The surface covered by the binder is a largely helical patch on ArsD, the arsenite efflux transporter metallochaperone of Sulfobacillus, together with an adjoining loop and neighbouring strands. The binder is an antibody Fv. All structures and binding outcomes described here are computational predictions, and none has been measured.

Target sequence: MRVEIFDPELCCTSGVCGSAPDPTLIRVEEMLEQLKAEGATVARYQMSRQATAFTENPTVYRTLLESGTAALPITAIDGVVQFVGRYPTYAELHGTRASSGREA

Starting design: VH: EVQLVESGGGLVQPGGSLRLSCAASGFTDTKPEYHWVRQAPGKGLEWVAYIFPYFGLTYYADSVKGRFTISADTSKNTAYLQMNSLRAEDTAVYYCARLDLTLDLEYLKVTRNQYWGQGTLVTVSS VL: DIQMTQSPSSLSASVGDRVTITCRASQSIESYLAWYQQKPGKAPKLLIYSASTLESGVPSRFSGSRSGTDFTLTISSLQPEDFATYYCQQDYDEPGTFGQGTKVEIK

Predicted complex (target, then binder):
């Protein structure tokens, strides 16, 4: 499973920075570390630093053209956008993987 | 026919200022990125700065941060590089590059087209 | 900043030779790697993007490949018009850094 997160502009790659980091971003980072431990590939992008990643994905780019940066964060699973405007939960990512696993 | 033309280069003393322009003509209605890339005489390519006007994004190489400002006037299809506090090491040919992005909704695909101007020479010398 | 180390710095080859130029990134850049050709007095010309995708109008004798952080530009049969300097550039993370260049001279 490949997880790509198209972040809003954050203070660092994860947004977990300074002395009082955003609790949501802490939980997201913990979730992503758990997924990596389970064998997932994880990438995170910010548009000021990785503009090519945002423009190369046609669904991400279309969503940005239609809704602006308010559409961020966006999460793609195996190249397919699954979540717009919020971060996924760990359960949602396991549910997505379990659904895909039944089809073979 | 599309064209990018850089202008505003010339001879300037250290500490001086110049403003470079990159005039784009013949392009269809797209959401371009503009990049400045420089090349010192006999040397390699060095990326300088970019602007993505639609999203209001800019980024600068560390070697020019705080001295150079990139901007764009989308109504004139022109990007600019304001260069202040110039140093001898800023002597180079300055190229403008434009990246055009086209979203094809039928095939859900982004096409990227890249264009370069001919360059404009900046010489910083006493 | 991501460093791009390009080798060799220069080479001489005969028309018809297979030429290989390499570029190594200081960290993972996935496949966000471009190759450029530049002739004296001219702007750079894009040859390959995304490590291996040939730009429109570029001859098929040019190809690119990736192995981890090592990237290769290959010219399968060198032609007289291929005398030029070649640069790699990563476009994974800003600033989009270039390699130092490889000058290809025809014997």
């Amino acid at each position: 499973m490949r997880v790509e997160i198209f972040d809003p502009e954050l203070c660092c790659t994860s947004g977990v920075c300074g002395s009082a980091p955003d609790p949501t971003l802490i939980r997201v980072e913990e979730m992503l570390e758990q997924l990596k431990a389970e064998g997932a590939t994880v990438a995170r992008y910010q548009m000021s630093r990785q503009a090519t990643a945002f423009t190369e994905n046609p669904t991400v780019y279309r969503t940005l053209l239609e809704s602006g940066t308010a559409a961020l964060p966006i999460t793609a699973i195996d190249g397919v956008v699954q979540f717009v405007g919020r971060y996924p939960t760990y359960a949602e990512l396991h549910g997505t993987r379990a659904s895909s696993g039944r089809e073979a | 026919e599309v064209q990018l033309v850089e202008s505003g280069g010339g001879l300037v003393q250290p500490g001086g200022s110049l403003r470079l322009s990159c005039a784009a003509s013949g392009f269809t209605d797209t959401k371009p990125e503009y990049h400045w890339v420089r090349q010192a005489p006999g040397k390699g390519l060095e990326w300088v700065a970019y602007i993505f006007p639609y999203f209001g994004l800019t980024y600068y190489a560390d070697s020019v941060k705080g001295r150079f400002t990139i901007s764009a006037d989308t109504s004139k299809n022109t990007a600019y590089l304001q260069m202040n506090s110039l140093r001898a090491e800023d002597t180079a040919v300055y190229y403008c590059a434009r990246l055009d992005l086209t979203l094809d909704l039928e095939y859900l695909k982004v096409t990227r087209n890249q264009y370069w101007g001919q360059g404009t020479l900046v010489t910083v010398s006493s | 900043d991501i460093q791009m180390t390009q080798s060799p710095s220069s080479l001489s080859a005969s028309v018809g030779d297979r030429v290989t130029i390499t570029c190594r990134a200081s960290q993972s850049i996935e496949s966000y790697l471009a190759w450029y050709q530049q002739k004296p007095g001219k702007a750079p010309k894009l040859l390959i993007y995304s490590a291996s995708t040939l730009e429109s109008g570029v001859p098929s004798r040019f190809s690119g490949s990736r192995s981890g952080t090592d990237f290769t530009l290959t010219i399968s049969s060198l032609q007289p018009e291929d005398f030029a300097t070649y640069y790699c550039q990563q476009d994974y993370d800003e600033p989009g850094t270039f390699g130092q260049g490889t000058k290809v001279e025809i014997k």

The prefixes H: and L: mark the binder's heavy and light chains, while target residues carry no prefix. Numbering runs sequentially along each chain and follows no antibody convention.

In the starting design, CDR-H3 lays aliphatic side chains across Thr55, Pro58, Tyr61 and Arg62, and CDR-H2 reaches Met47 and Ser48. The light chain covers Thr52 and Ala53 and forms salt bridges with Arg2 and Arg49. Each candidate is built from, and compared with, the running best, which is initially this design.

On a first assessment, mutating H:phenylalanine 52 to methionine and H:arginine 112 to phenylalanine seems to hurt predicted binding severely. Beforehand, H:Phe52 rests against Thr55, and H:Arg112 grazes Thr52 and Thr55. The candidate cannot be placed reliably on the target, so its contacts cannot explain the loss.

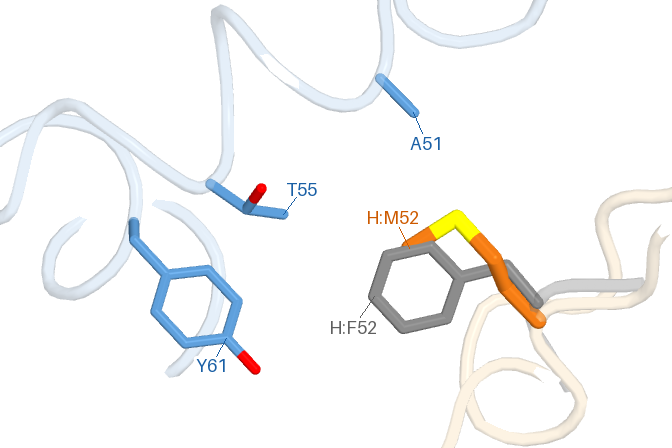
H:phenylalanine 52 to methionine, laid onto the earlier design's pose, with the old side chain gray, the new one orange, and target Ala51, Thr55 and Tyr61 blue. Each close-up shows one of several predicted models, with close polar atoms joined by dashes; only those that persist from model to model count as bonds in the text.

Following mutation of H:leucine 57 to serine and H:leucine 103 to tryptophan, the binder is expected to bind far less tightly. H:Leu57 originally covers Met47 and Ser48, and H:Leu103 covers Pro58 and Arg62. Shrinking one leucine or enlarging the other could spoil the fit, but no dependable pose is available to distinguish these possibilities.

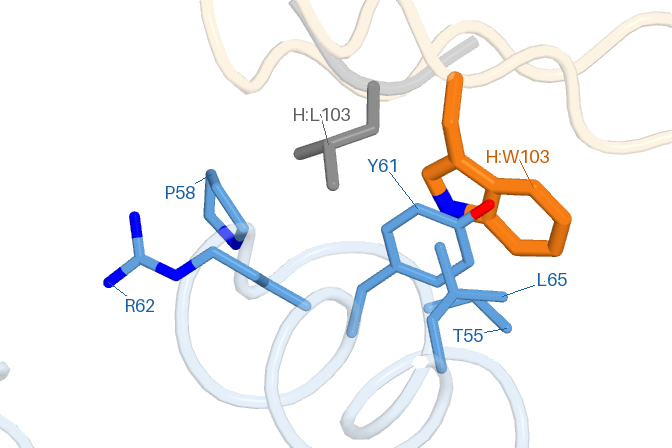
H:leucine 103 to tryptophan, with target Pro58, Tyr61 and Arg62.

Mutating L:tyrosine 32 to glycine and L:aspartate 93 to serine yields a much looser predicted binder. The pair removes a ring lying against Thr52 and Ala53 and a carboxylate that engages Arg49 and Gln50. Either loss might matter, although the candidate's position on the target is uncertain.

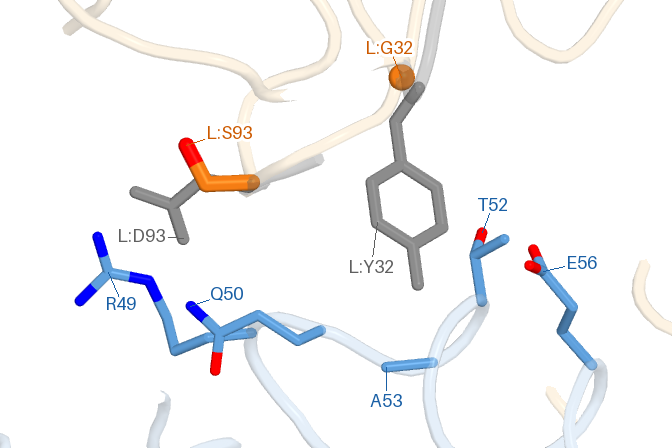
L:tyrosine 32 to glycine and L:aspartate 93 to serine, laid onto the earlier design's pose, with target Arg49, Gln50, Thr52 and Ala53.

The candidate bearing H:tyrosine 59 to leucine and H:valine 110 to tyrosine is modelled to engage the target less tightly than the running best. H:Leu59 gives up the tyrosine's contact with Arg49. Whereas H:Val110 nestles among Thr55, Pro58 and Tyr61, H:Tyr110 only brushes Pro58. H:Leu103 and H:Leu105 also lose contacts, suggesting that the larger ring may unsettle CDR-H3.

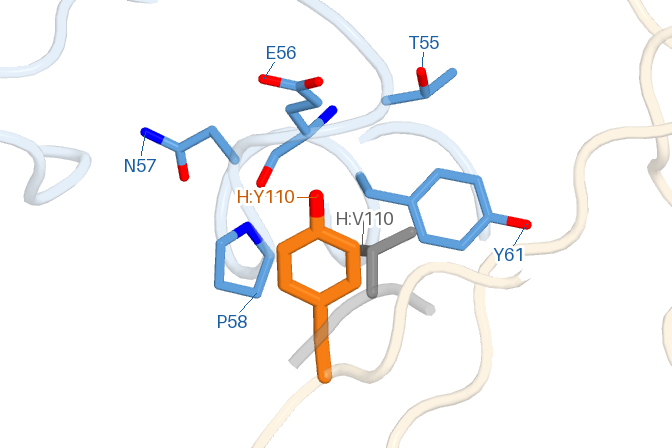
H:valine 110 to tyrosine, with target Thr55, Pro58 and Tyr61.

Mutating H:leucine 57 to phenylalanine and L:tyrosine 92 to serine appears neutral for predicted binding. H:Phe57 keeps Met47 and Ser48 and extends to Glu9 and Thr69, while L:Ser92, like the tyrosine, makes only marginal contact. Elsewhere the salt bridge between L:Asp93 and Arg49 disappears, perhaps offsetting the added packing. The starting design remains the running best.

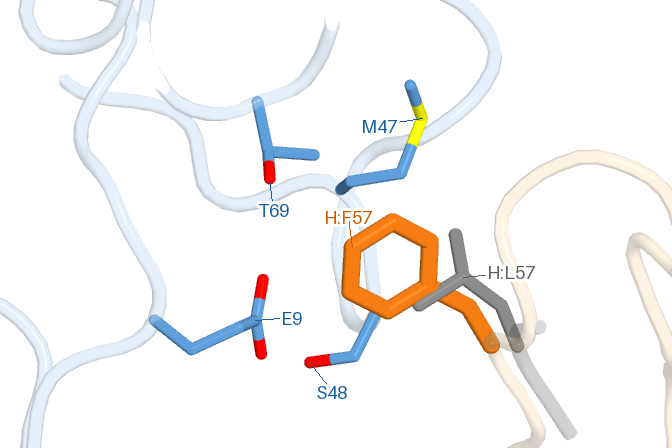
H:leucine 57 to phenylalanine, with target Glu9, Met47, Ser48 and Thr69.

After mutation of H:lysine 109 to glutamate and L:glutamate 94 to methionine, the binder is predicted to bind more tightly. H:Glu109, like the lysine, scarcely reaches Pro58. L:Met94 preserves the glutamate's packing and backbone-to-backbone hydrogen bond with Arg49, and its backbone gains a further bond to that residue. Methionine may suit the aliphatic stem of the arginine, but the two effects are not separated. Both mutations are carried forward.

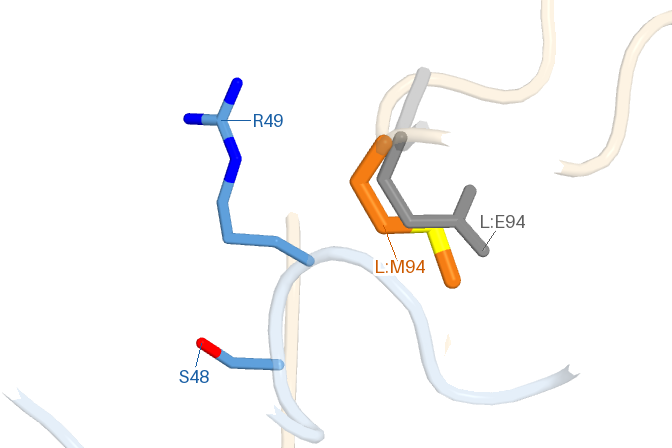
L:glutamate 94 to methionine, with target Ser48 and Arg49.

Mutating H:tyrosine 59 to arginine and L:glutamate 30 to aspartate gives a predicted affinity about equal to that of the running best. H:Arg59 still lies against Arg49 but exchanges a hydrogen bond for the proximity of like charges. The shorter L:Asp30 retains the Arg2 salt bridge and loses a hydrogen bond to Tyr45. Gains elsewhere, including a bond from L:Tyr32 to Glu56, may compensate. Neither mutation is kept.

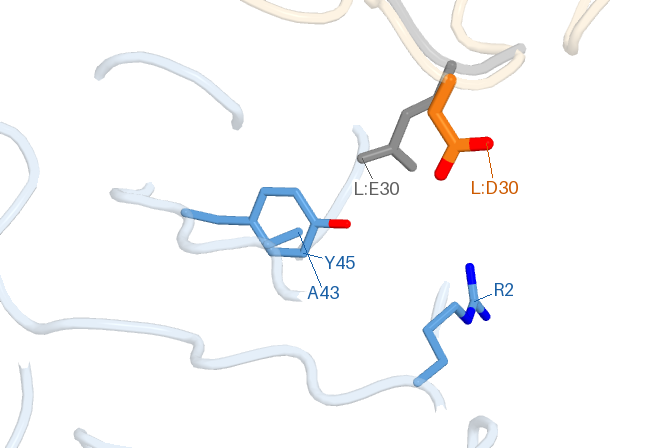
L:glutamate 30 to aspartate, with target Arg2, Ala43 and Tyr45.

The candidate carrying H:tyrosine 54 to asparagine and H:leucine 57 to lysine is computed to engage the target far less tightly. In the running best, H:Tyr54 only skims Leu64 and Leu65, and H:Leu57 sits on Met47. A charge beside that nonpolar side chain is plausibly costly, though without a trustworthy pose this remains conjecture.

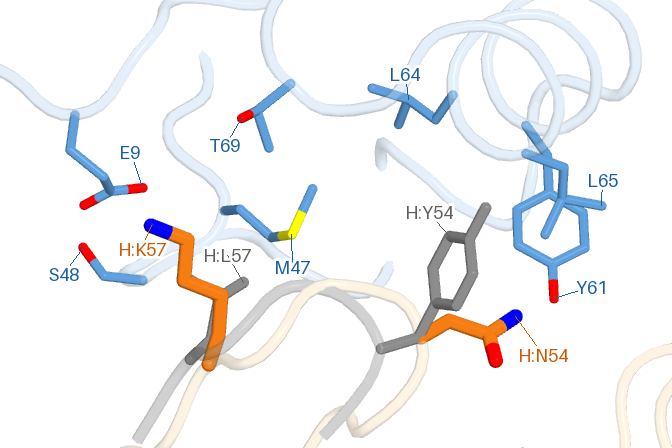
H:leucine 57 to lysine and H:tyrosine 54 to asparagine, with target Met47, Leu64 and Leu65.

Mutating L:glutamate 30 to tyrosine and L:aspartate 91 to glutamate seems to leave predicted binding about unchanged. L:Tyr30 trades the interactions with Arg2 and Tyr45 for packing against Ala43 and a hydrogen bond to the Val42 backbone. L:Glu91 loses the aspartate's packing against Thr52 but keeps its main-chain hydrogen bond. The Arg2 salt bridge thus appears replaceable, although the candidate is not adopted.

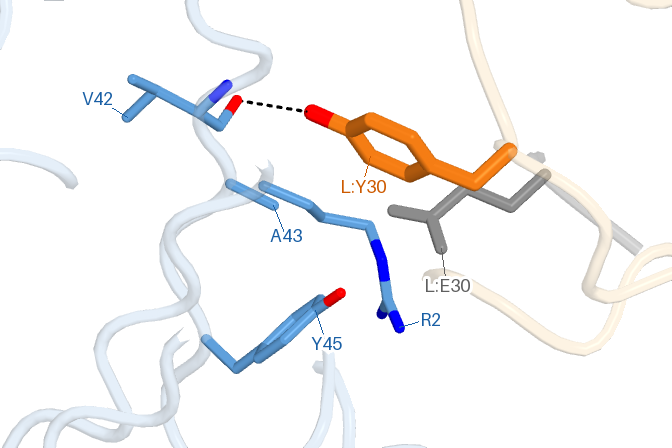
L:glutamate 30 to tyrosine, with target Arg2, Val42, Ala43 and Tyr45.

Following mutation of H:leucine 103 to phenylalanine and L:serine 50 to threonine, the binder is expected to hold the target much more weakly. L:Thr50 maintains the serine's hydrogen bond to Glu56. H:Phe103 stays on Arg62 but exchanges Pro58 for Leu65, while H:Leu105 loses Arg62 and H:Leu108 loses Pro58. The ring may therefore displace its neighbours from the helix.

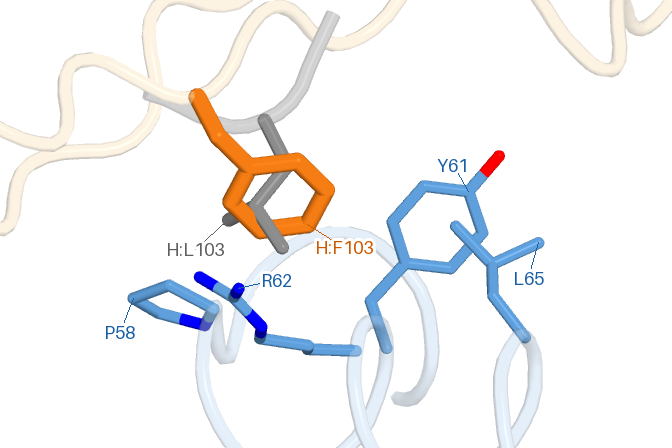
H:leucine 103 to phenylalanine, with target Pro58, Arg62 and Leu65.

Mutating H:glutamine 114 to glutamate and L:tyrosine 32 to phenylalanine yields a tighter predicted binder. Neither H:Gln114 nor H:Glu114 contacts the target consistently. L:Phe32 covers Thr52, Ala53 and Glu56 just as the tyrosine does, so the hydroxyl seems dispensable. These contacts do not explain the gain. The candidate, with both mutations, becomes the running best.

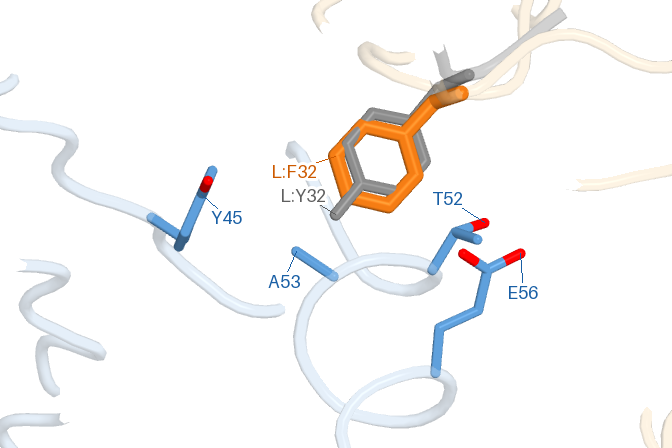
L:tyrosine 32 to phenylalanine, with target Thr52, Ala53 and Glu56.

The binder bearing H:tyrosine 59 to tryptophan and H:leucine 101 to phenylalanine is modelled to engage the target about as tightly as the running best. H:Tyr59 is peripheral at this stage, and so is H:Trp59. H:Phe101 retains the leucine's contacts with Thr55 and Tyr61 and adds Glu56. Both sites apparently accommodate larger side chains without net benefit, and the pair is set aside.

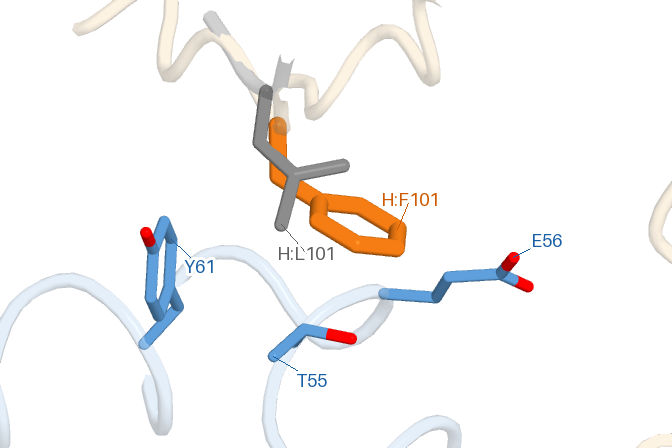
H:leucine 101 to phenylalanine, with target Thr55, Glu56 and Tyr61.

Mutating H:leucine 108 to phenylalanine and L:aspartate 91 to glycine appears to weaken predicted binding greatly. H:Phe108 keeps Pro58 and Thr59 and also reaches Arg62. L:Gly91 preserves the backbone hydrogen bond to Thr52, losing both the packing there and the like-charge approach to Glu56. Such modest changes do not account for so large a loss, although glycine might make CDR-L3 more flexible.

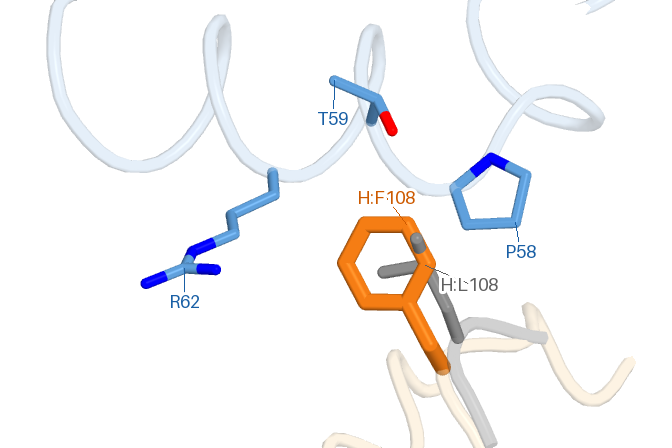
H:leucine 108 to phenylalanine, with target Pro58, Thr59 and Arg62.

After mutation of H:leucine 103 to alanine and H:leucine 108 to aspartate, the binder is predicted to bind far less tightly. Together the leucines cover Pro58, Thr59 and Arg62. H:Ala103 hardly reaches Arg62, and H:Asp108 forms a salt bridge with that arginine in place of the leucine's packing. The ion pair is probably poor compensation for uncovering the nonpolar ring of Pro58.

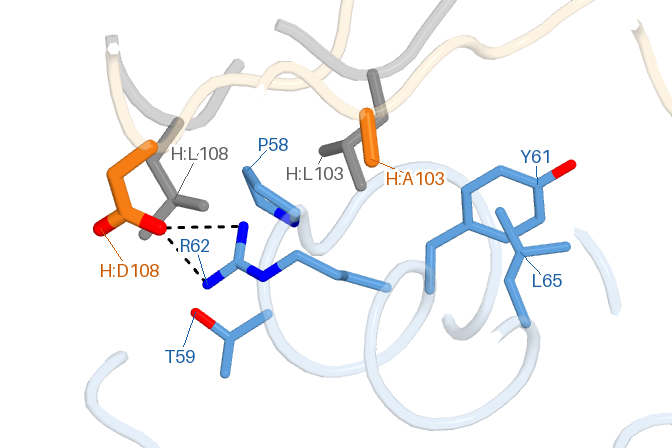
H:leucine 103 to alanine and H:leucine 108 to aspartate, with target Pro58, Thr59 and Arg62.

Mutating H:phenylalanine 52 to methionine and L:methionine 94 to tyrosine produces a binder predicted to be roughly equivalent to the running best. H:Met52 makes only glancing contact with Thr55, where the ring sits closely. L:Tyr94 keeps the backbone pairing with Arg49 and adds another main-chain bond to it. Neither mutation is retained, but the tolerance of H:Met52 hints that its earlier failure owes more to the accompanying H:Phe112, albeit in a different background.

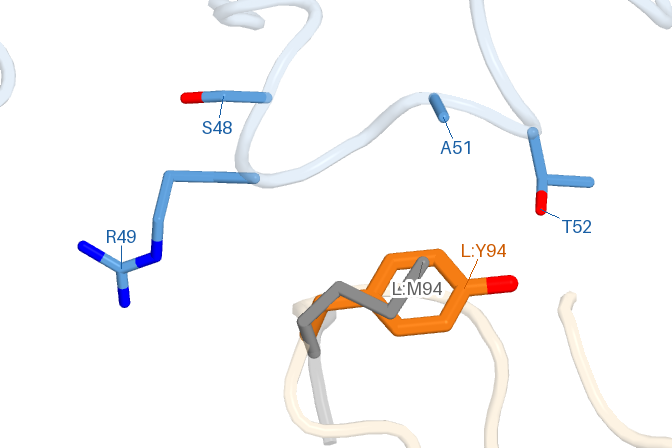
L:methionine 94 to tyrosine, with target Ser48, Arg49, Ala51 and Thr52.

The candidate bearing H:aspartate 29 to tyrosine and H:leucine 101 to proline is computed to engage the target more tightly than the running best. H:Asp29 has no persistent contact, whereas H:Tyr29 hydrogen-bonds to Tyr61. H:Pro101 preserves the leucine's packing against Thr55 and Tyr61 and may also stiffen CDR-H3. Either could contribute, and both are carried forward.

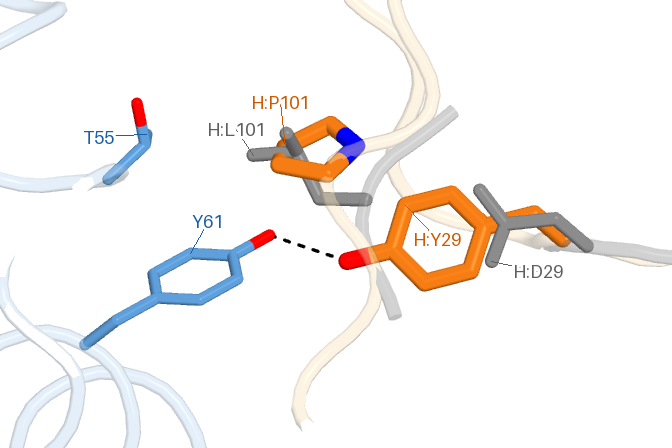
H:leucine 101 to proline and H:aspartate 29 to tyrosine, with target Thr55 and Tyr61.

Mutating H:proline 101 to isoleucine and L:tyrosine 49 to threonine seems to hurt predicted binding. H:Ile101 meets Thr55 and Tyr61 as the proline does, while the framework residue L:Thr49 loses the tyrosine's faint contact with Glu56. Elsewhere H:Tyr50 leaves Ala51 and H:Val110 leaves Glu56. Either mutation might act indirectly through loop shape, and neither is kept.

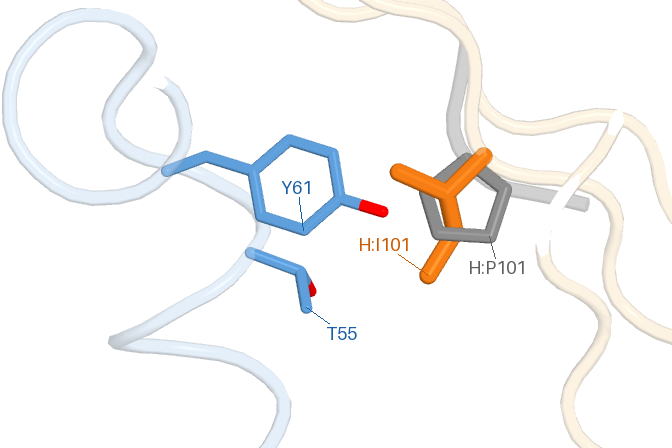
H:proline 101 to isoleucine, with target Thr55 and Tyr61.

The best design overall therefore carries H:Tyr29, H:Pro101, H:Glu109, H:Glu114, L:Phe32 and L:Met94. It is predicted to bind far more tightly than the starting design, and its interface is modelled with confidence.

Final design: VH: EVQLVESGGGLVQPGGSLRLSCAASGFTYTKPEYHWVRQAPGKGLEWVAYIFPYFGLTYYADSVKGRFTISADTSKNTAYLQMNSLRAEDTAVYYCARLDPTLDLEYLEVTRNEYWGQGTLVTVSS VL: DIQMTQSPSSLSASVGDRVTITCRASQSIESFLAWYQQKPGKAPKLLIYSASTLESGVPSRFSGSRSGTDFTLTISSLQPEDFATYYCQQDYDMPGTFGQGTKVEIK

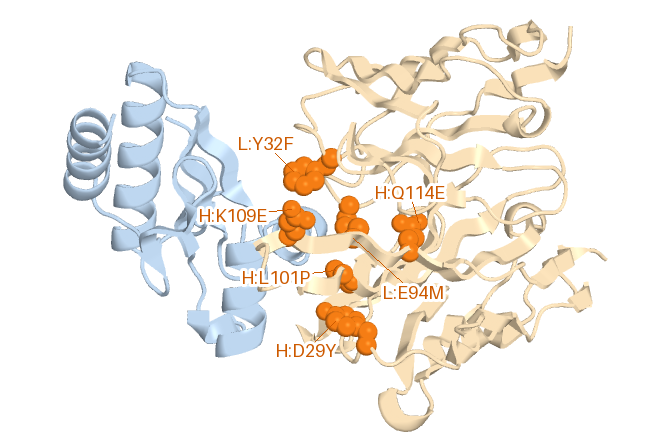
The whole final complex, with the target pale blue, the binder pale orange, and side chains that differ from the start shown as orange spheres.

Taken together, the predictions favor medium-sized aliphatic side chains over the helix bearing Pro58 and Arg62, supplied by H:Leu103, H:Leu105, H:Leu108 and H:Val110. Around Thr55 and Tyr61 they favor the combination of a compact H:Pro101 and a hydrogen-bonding H:Tyr29. Met47 appears to want a hydrophobic partner, either H:Leu57 or H:Phe57, and H:Arg112 supplies a countercharge for Glu56. In the light chain, the favored features are an aromatic ring such as L:Phe32 over Thr52 and Ala53, and backbone hydrogen bonds from L:Asp91 to Thr52 and from L:Met94 to Arg49. The salt bridges made by L:Glu30 and L:Asp93 seem exchangeable for other contacts.

Because every mutation is tested with a partner, the cautions are inferences. The predictions argue against aromatic replacements for H:Leu103, H:Leu108 or H:Val110, against shortening H:Leu103, against polar or charged replacements for H:Leu57 or H:Leu108, and against glycine in place of L:Phe32 or L:Asp91. On this surface, they favor preserving well-fitted nonpolar packing over adding bulk or trading that packing for an ion pair.